Interviewer: What is the target?

Designer: The KfrA N-terminal DNA-binding domain-containing protein from Noviherbaspirillum pedocola, possibly just one domain of it. Our binder is a nanobody. All structures and binding effects here are predictions, not measurements.

Interviewer: The target sequence is: MDAATRAKRANIKKPTSMEDALMNRRRLQDMMEGAVLSDVQAACLLMEESGRPCGVRTLQHWLKGDASKVSNRCPDWAVLALEQGLKKRLPS

The starting nanobody is: QVQLVESGGGLVQPGGRLRLSCAASGFTFRIFRMQWYRQSPGTERELVAAISGSGGTTDYGDSVKGRFTISRDNAKTTVYLEMNSLKPEDTATYYCSALFGLTEYWGRGTQVTVSS

This is the structural model for those sequences.
Amino acid sequence: MDAATRAKRANIKKPTSMEDALMNRRRLQDMMEGAVLSDVQAACLLMEESGRPCGVRTLQHWLKGDASKVSNRCPDWAVLALEQGLKKRLPS
Amino acid sequence: QVQLVESGGGLVQPGGRLRLSCAASGFTFRIFRMQWYRQSPGTERELVAAISGSGGTTDYGDSVKGRFTISRDNAKTTVYLEMNSLKPEDTATYYCSALFGLTEYWGRGTQVTVSS
Repeated sequence: MDAATRAKRANIKKPTSMEDALMNRRRLQDMMEGAVLSDVQAACLLMEESGRPCGVRTLQHWLKGDASKVSNRCPDWAVLALEQGLKKRLPS
Repeated sequence: QVQLVESGGGLVQPGGRLRLSCAASGFTFRIFRMQWYRQSPGTERELVAAISGSGGTTDYGDSVKGRFTISRDNAKTTVYLEMNSLKPEDTATYYCSALFGLTEYWGRGTQVTVSS
């Protein structure tokens, strides 16, 4: 299943596998590096875009935690929200 | 309009060198991970090299490590692939790709042929 297909399925709110979580971790890291976001800035942007609680600690677990633990797995919605929030705020 | 335009491909002898360029426009280049992929007829497309938005992190396919170097110039919105010690098995169409989150853009490719 390619990345575009996974993105479409993410909008159906399915549980995140460990494999998908590790891919989502890479995606978050790349976006944060490119946009020069701190963990605090990224967590704030996620809350603003999604309307969901997202503390810095939760984000840090997504970025660095043991992905075998479901609570540390970065969900698909977080990738989508961060991407959308950054696109709205970054000049071309 | 997003554009990725590859150039620098051609015919080269084994042991030779080439430098590919990918000129980007229509998106915020500096935040995208840039990638080179290649594909030969009858094979799956494979990752050759990748570079983070800042240029701080690079990644290479095993078959090209030590021979190929990816770099980027954010002021010129261009990514490069320097290819040294070229082998016939490097013959492929090389594609430039840009990735940010789940957004992915592709160029149309440039042909590299390594033959005597």

Numbering runs sequentially along each chain. Where is the site?

Designer: On a mostly helical surface. The binder's CDR1 lies against target G34, L90 and P91, CDR2 hydrogen-bonds to target E33, and CDR3 rests on R27, M31 and the target helix bearing V79 to K87.

Interviewer: Binder R33, in CDR1, sits near a like charge, target R26. Say we change R to E at position 33. Predicted gain, loss, or no real change in binding?

Designer: A large loss, with no reliable pose. Target D30 is also nearby, so the change may trade one repulsion for another.

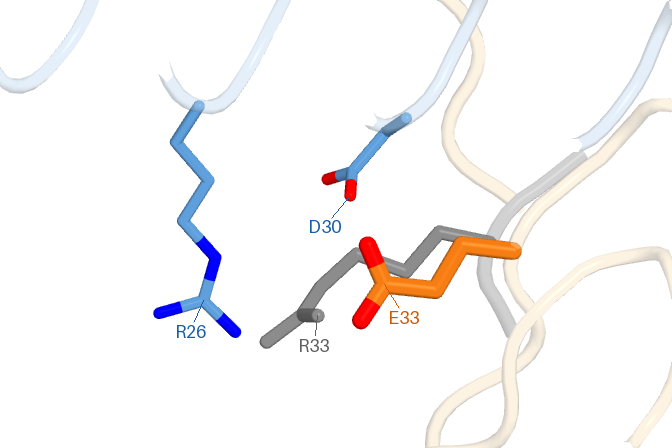
R to E at binder position 33 near target R26 and D30, with the old side chain gray, the new one orange and target residues blue. Throughout, dashed lines are the polar contacts of just the one model drawn; the text goes by what most predictions agree on, which may be fewer bonds.

Interviewer: In CDR3, L102 packs against target R27, V79 and L80, and its backbone bonds to E83. Does L to R at position 102 improve predicted recognition?

Designer: No, it is about the same, so the parent stays. The arginine forms a salt bridge with target D76, but loses L80 and brings its charge near R27. These effects may cancel.

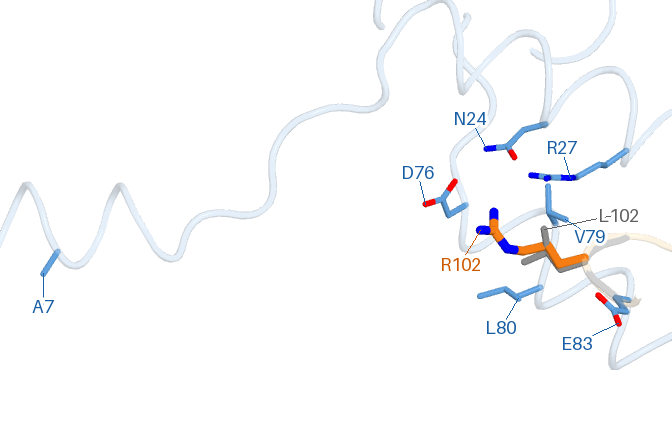
L to R at position 102, with target R27, D76, V79 and L80.

Interviewer: The backbone of G53, in CDR2, bonds to target E33. Which way does predicted affinity move with G to K at position 53?

Designer: Sharply downward, and no dependable pose emerges. Despite its complementary charge, lysine may be too long here.

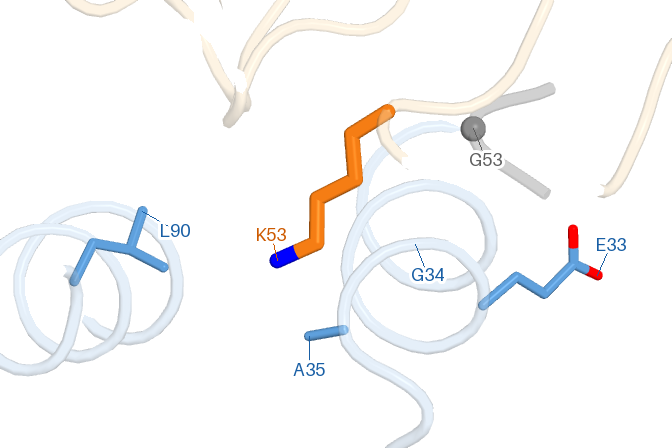
G to K at position 53, with target E33, G34 and A35.

Interviewer: S54 bonds to target E33 through backbone and side chain, while F100 packs against M31, E83 and L86. Classify the expected effect on binding of S to R at position 54 with F to L at position 100.

Designer: Greatly decreased. R54 touches target G34 and V36 without bonding to E33. L100 only grazes E83, and binder L102 and T103 lose their hydrogen bonds. Losing the ring may loosen CDR3, but neither change is isolated.

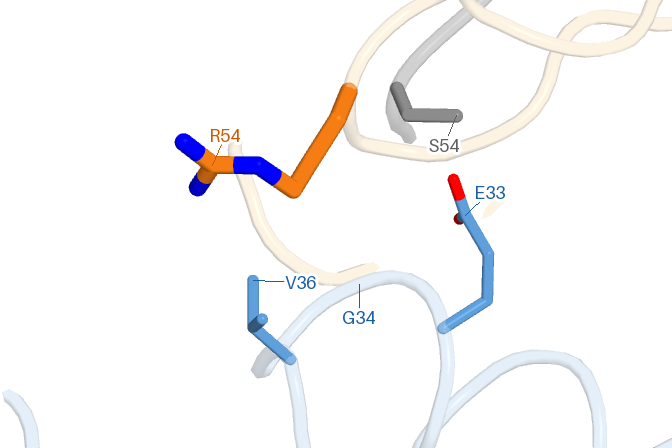
S to R at position 54, with target E33, G34 and V36.

Interviewer: Back to the glycine that bonds to target E33. What happens to binding with G to Y at position 53?

Designer: It likely falls a long way. The model cannot place this variant confidently, perhaps because the ring crowds CDR2.

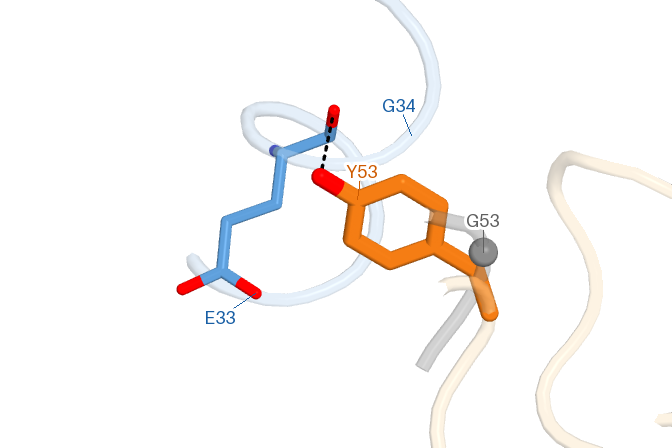
G to Y at position 53, with target E33 and G34.

Interviewer: Binder R30 brushes target G34 and L90. Is R to H at position 30, with G to R at position 53 beside target E33, bad news for predicted binding?

Designer: Yes, very bad news, with no trustworthy pose. Another long side chain at 53 is suspect, though the histidine could contribute.

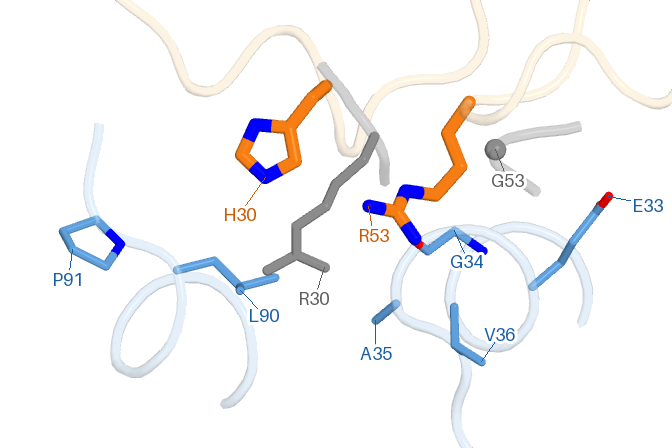
R to H at position 30 and G to R at position 53, with target E33, G34 and L90.

Interviewer: Say we change G to L at position 53, again at that backbone bond to target E33. Gain, loss, or neither in the prediction?

Designer: A loss. Leucine packs against target D30, but the pose shifts, and binder S52 and the S54 backbone lose bonds to E33. Making room apparently disturbs the loop.

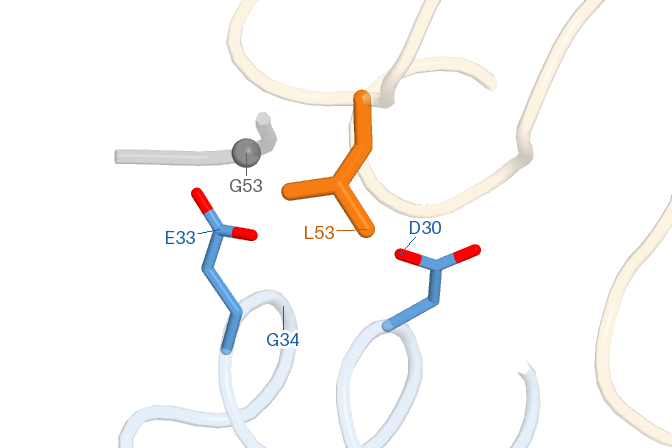
G to L at position 53, with target D30, E33 and G34.

Interviewer: S54 holds target E33 with two kinds of hydrogen bond. Does S to V at position 54 improve modelled recognition?

Designer: No, it worsens. Valine reaches target V36 and binder T57 picks up E33, but the backbone bonds from 53 and 54 vanish. Those may matter more than the added packing.

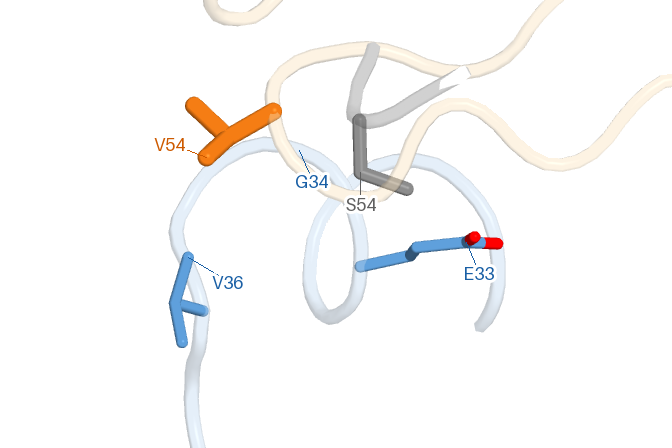
S to V at position 54, with target E33, G34 and V36.

Interviewer: S52 also hydrogen-bonds to target E33. Where does computed affinity go with S to Y at position 52?

Designer: Downward. Tyrosine bonds to target D30 and packs against D30 and E33. However, binder G53 and S54 lose their backbone bonds to E33, and T28 loses its bond to P91. The small serine probably lets the loop sit properly.

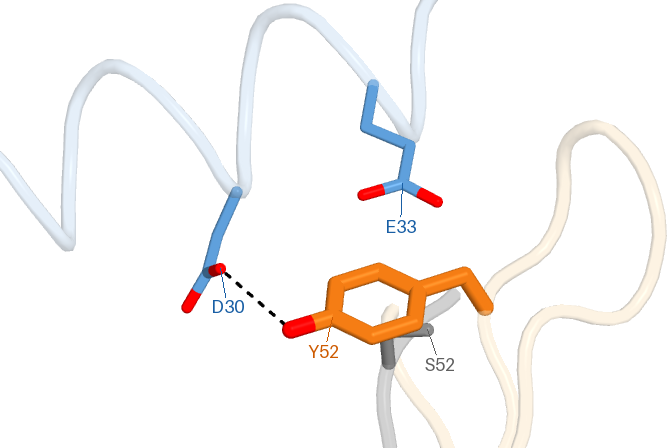
S to Y at position 52, with target D30 and E33.

Interviewer: Binder G101 lightly touches target R27, M31, V79 and E83. Classify predicted binding with G to Y at position 101 plus S to A at position 52, the serine bonded to E33.

Designer: Greatly decreased, without a credible pose. The lost hydroxyl, the added bulk or both could be responsible.

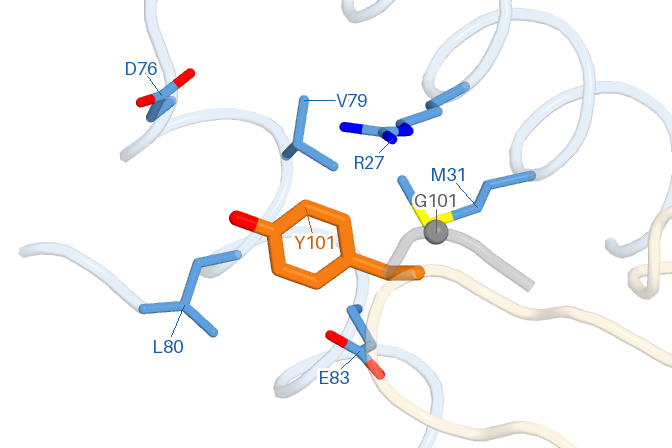
G to Y at position 101, with target R27, M31, V79 and E83.

Interviewer: What happens with just G to A at position 101, among those same light contacts?

Designer: Binding likely drops steeply, and the pose is again uncertain. Even a methyl seems too much, suggesting a tight space or a backbone shape that needs glycine.

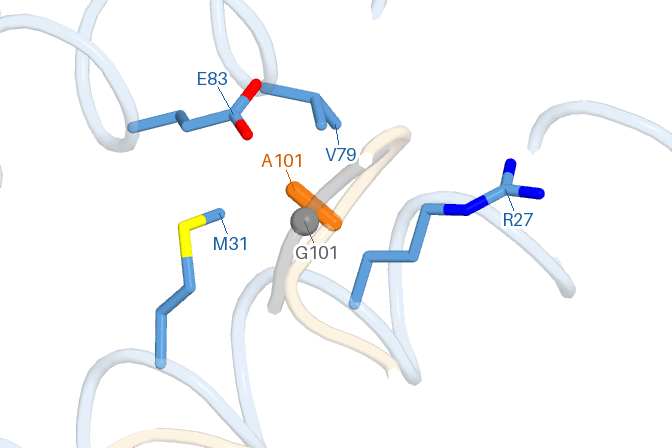
G to A at position 101, with target R27, M31, V79 and E83.

Interviewer: Binder G55 grazes target E33, and G101 lies between the target's helices. Is G to D at position 55 with G to L at position 101 bad news?

Designer: Yes, predicted binding is far weaker, with no settled pose. Leucine may crowd the site and aspartate may repel E33, but their effects are not separated.

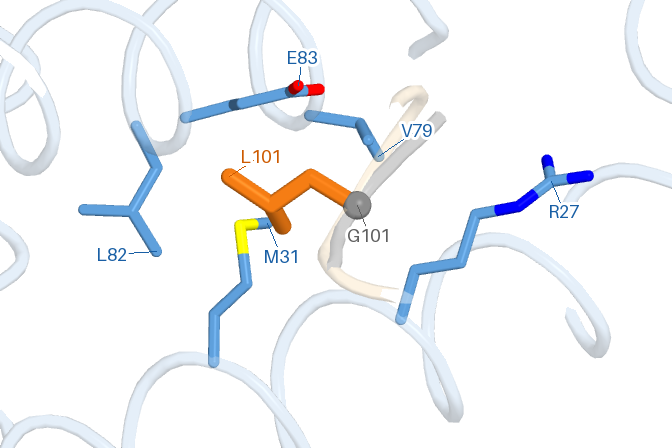
G to L at position 101, laid onto the parent's pose, with target R27, M31, V79 and E83.

Interviewer: Say we combine S to Y at position 52, by target E33, with F to R at position 100, against M31, E83 and L86. Predicted gain or loss?

Designer: A large loss, and no convincing pose. The tyrosine alone does less harm, so putting a charge in place of the ring probably adds to the damage.

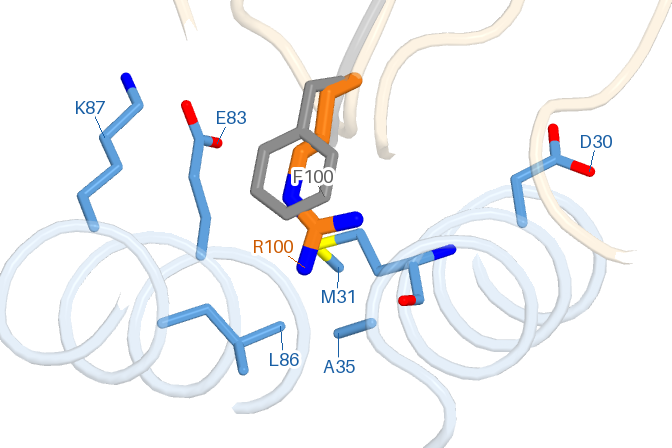
F to R at position 100, laid onto the parent's pose, with target M31, E83 and L86.

Interviewer: Binder I31 packs against target G34 and L90, and S54 bonds to E33. Does I to L at position 31 with S to R at position 54 improve predicted recognition?

Designer: Yes, and this variant becomes the parent. L31 adds target A35. R54 keeps the backbone bond to E33 and packs along E33, G34 and V36. Binder G55 and G56 gain backbone bonds to E33, while G53 loses its own. The wider grip may explain the gain, though neither change can take sole credit.

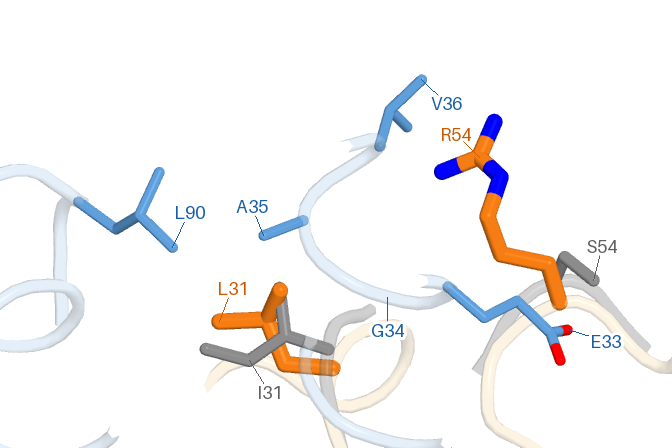
I to L at position 31 and S to R at position 54, with target E33, G34, A35, V36 and L90.

Interviewer: In this parent, L102 touches target R27 and V79, with its backbone bonded to E83. Which way does expected affinity move with L to F at position 102?

Designer: Upward, and the change carries forward. F102 keeps those contacts and adds target M1, R6, D76 and L80, while the binder's G101 backbone bonds to R27. The ring seems to cover this patch more fully, without adding charge.

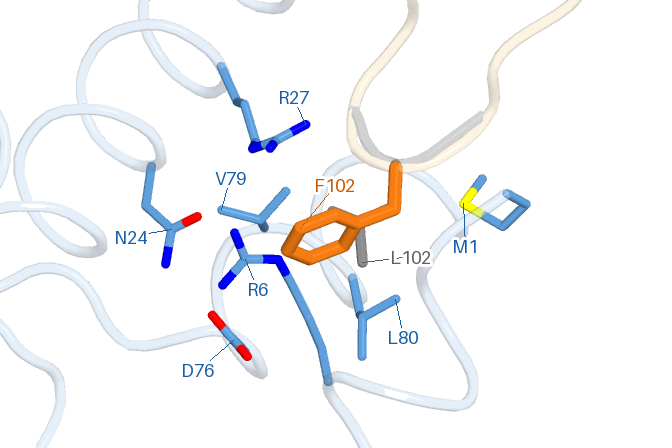
L to F at position 102, with target R27, D76, V79 and L80.

Interviewer: G53 now only skims target E33. Classify the modelled effect on binding of G to R at position 53.

Designer: Greatly decreased. The arginine bonds to the backbone of target E33 and G34, but binder S52 and R54 lose bonds to E33, and L31 loses A35. It seems to displace more useful contacts.

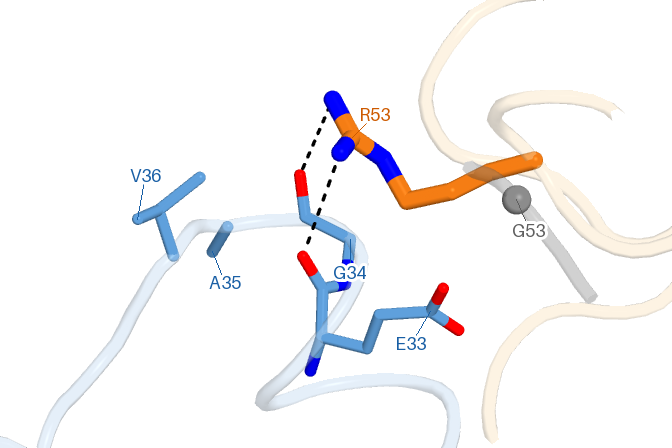
G to R at position 53, with target E33, G34 and A35.

Interviewer: From that same light contact with target E33, what happens with G to P at position 53?

Designer: Binding likely goes up, and the proline stays. It packs against target D30 and G34. Its compact ring may fit where longer side chains do not, and may steady the turn. Proline cannot donate a backbone hydrogen bond, but the parent already lacks that one.

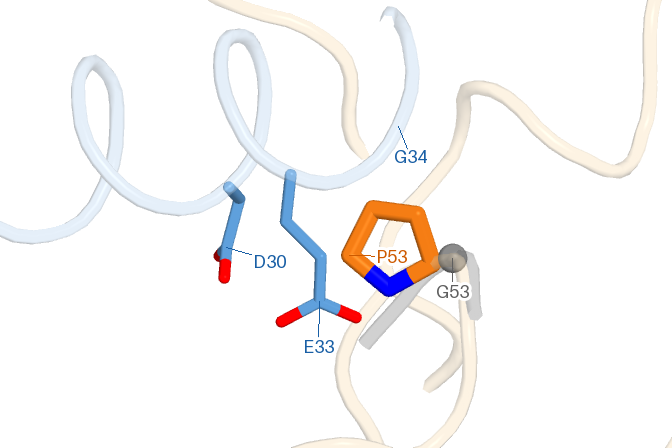
G to P at position 53, with target D30, E33 and G34.

Interviewer: Which design is best overall?

Designer: The one carrying L31, P53, R54 and F102. It has a confident modelled interface and far better predicted binding than the start. Its sequence is: QVQLVESGGGLVQPGGRLRLSCAASGFTFRLFRMQWYRQSPGTERELVAAISPRGGTTDYGDSVKGRFTISRDNAKTTVYLEMNSLKPEDTATYYCSALFGFTEYWGRGTQVTVSS

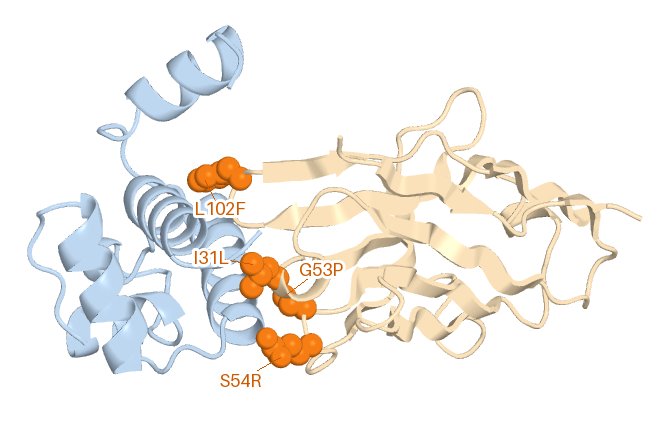
The final complex, with the target pale blue, the binder pale orange and the changed side chains as orange spheres.

Interviewer: What does this target want from a binder?

Designer: The predictions favor a CDR2 that cradles target E33 through S52 and the backbone of positions 54 to 56, with compact proline at 53. They favor R54 and L31 as a pair, covering target G34 to V36 and L90, and keeping binder R33, which in the final model forms a salt bridge with D30.

In CDR3, they favor aromatic rings at 100 and 102 against the target's helices, glycine between them, and T103 bonding to target E83 and K87. They disfavor an acid at binder position 33, bulk at 52, long or bulky side chains at 53, and even a small side chain at 101. A new contact seldom appears to pay when it costs the backbone bonds to target E33.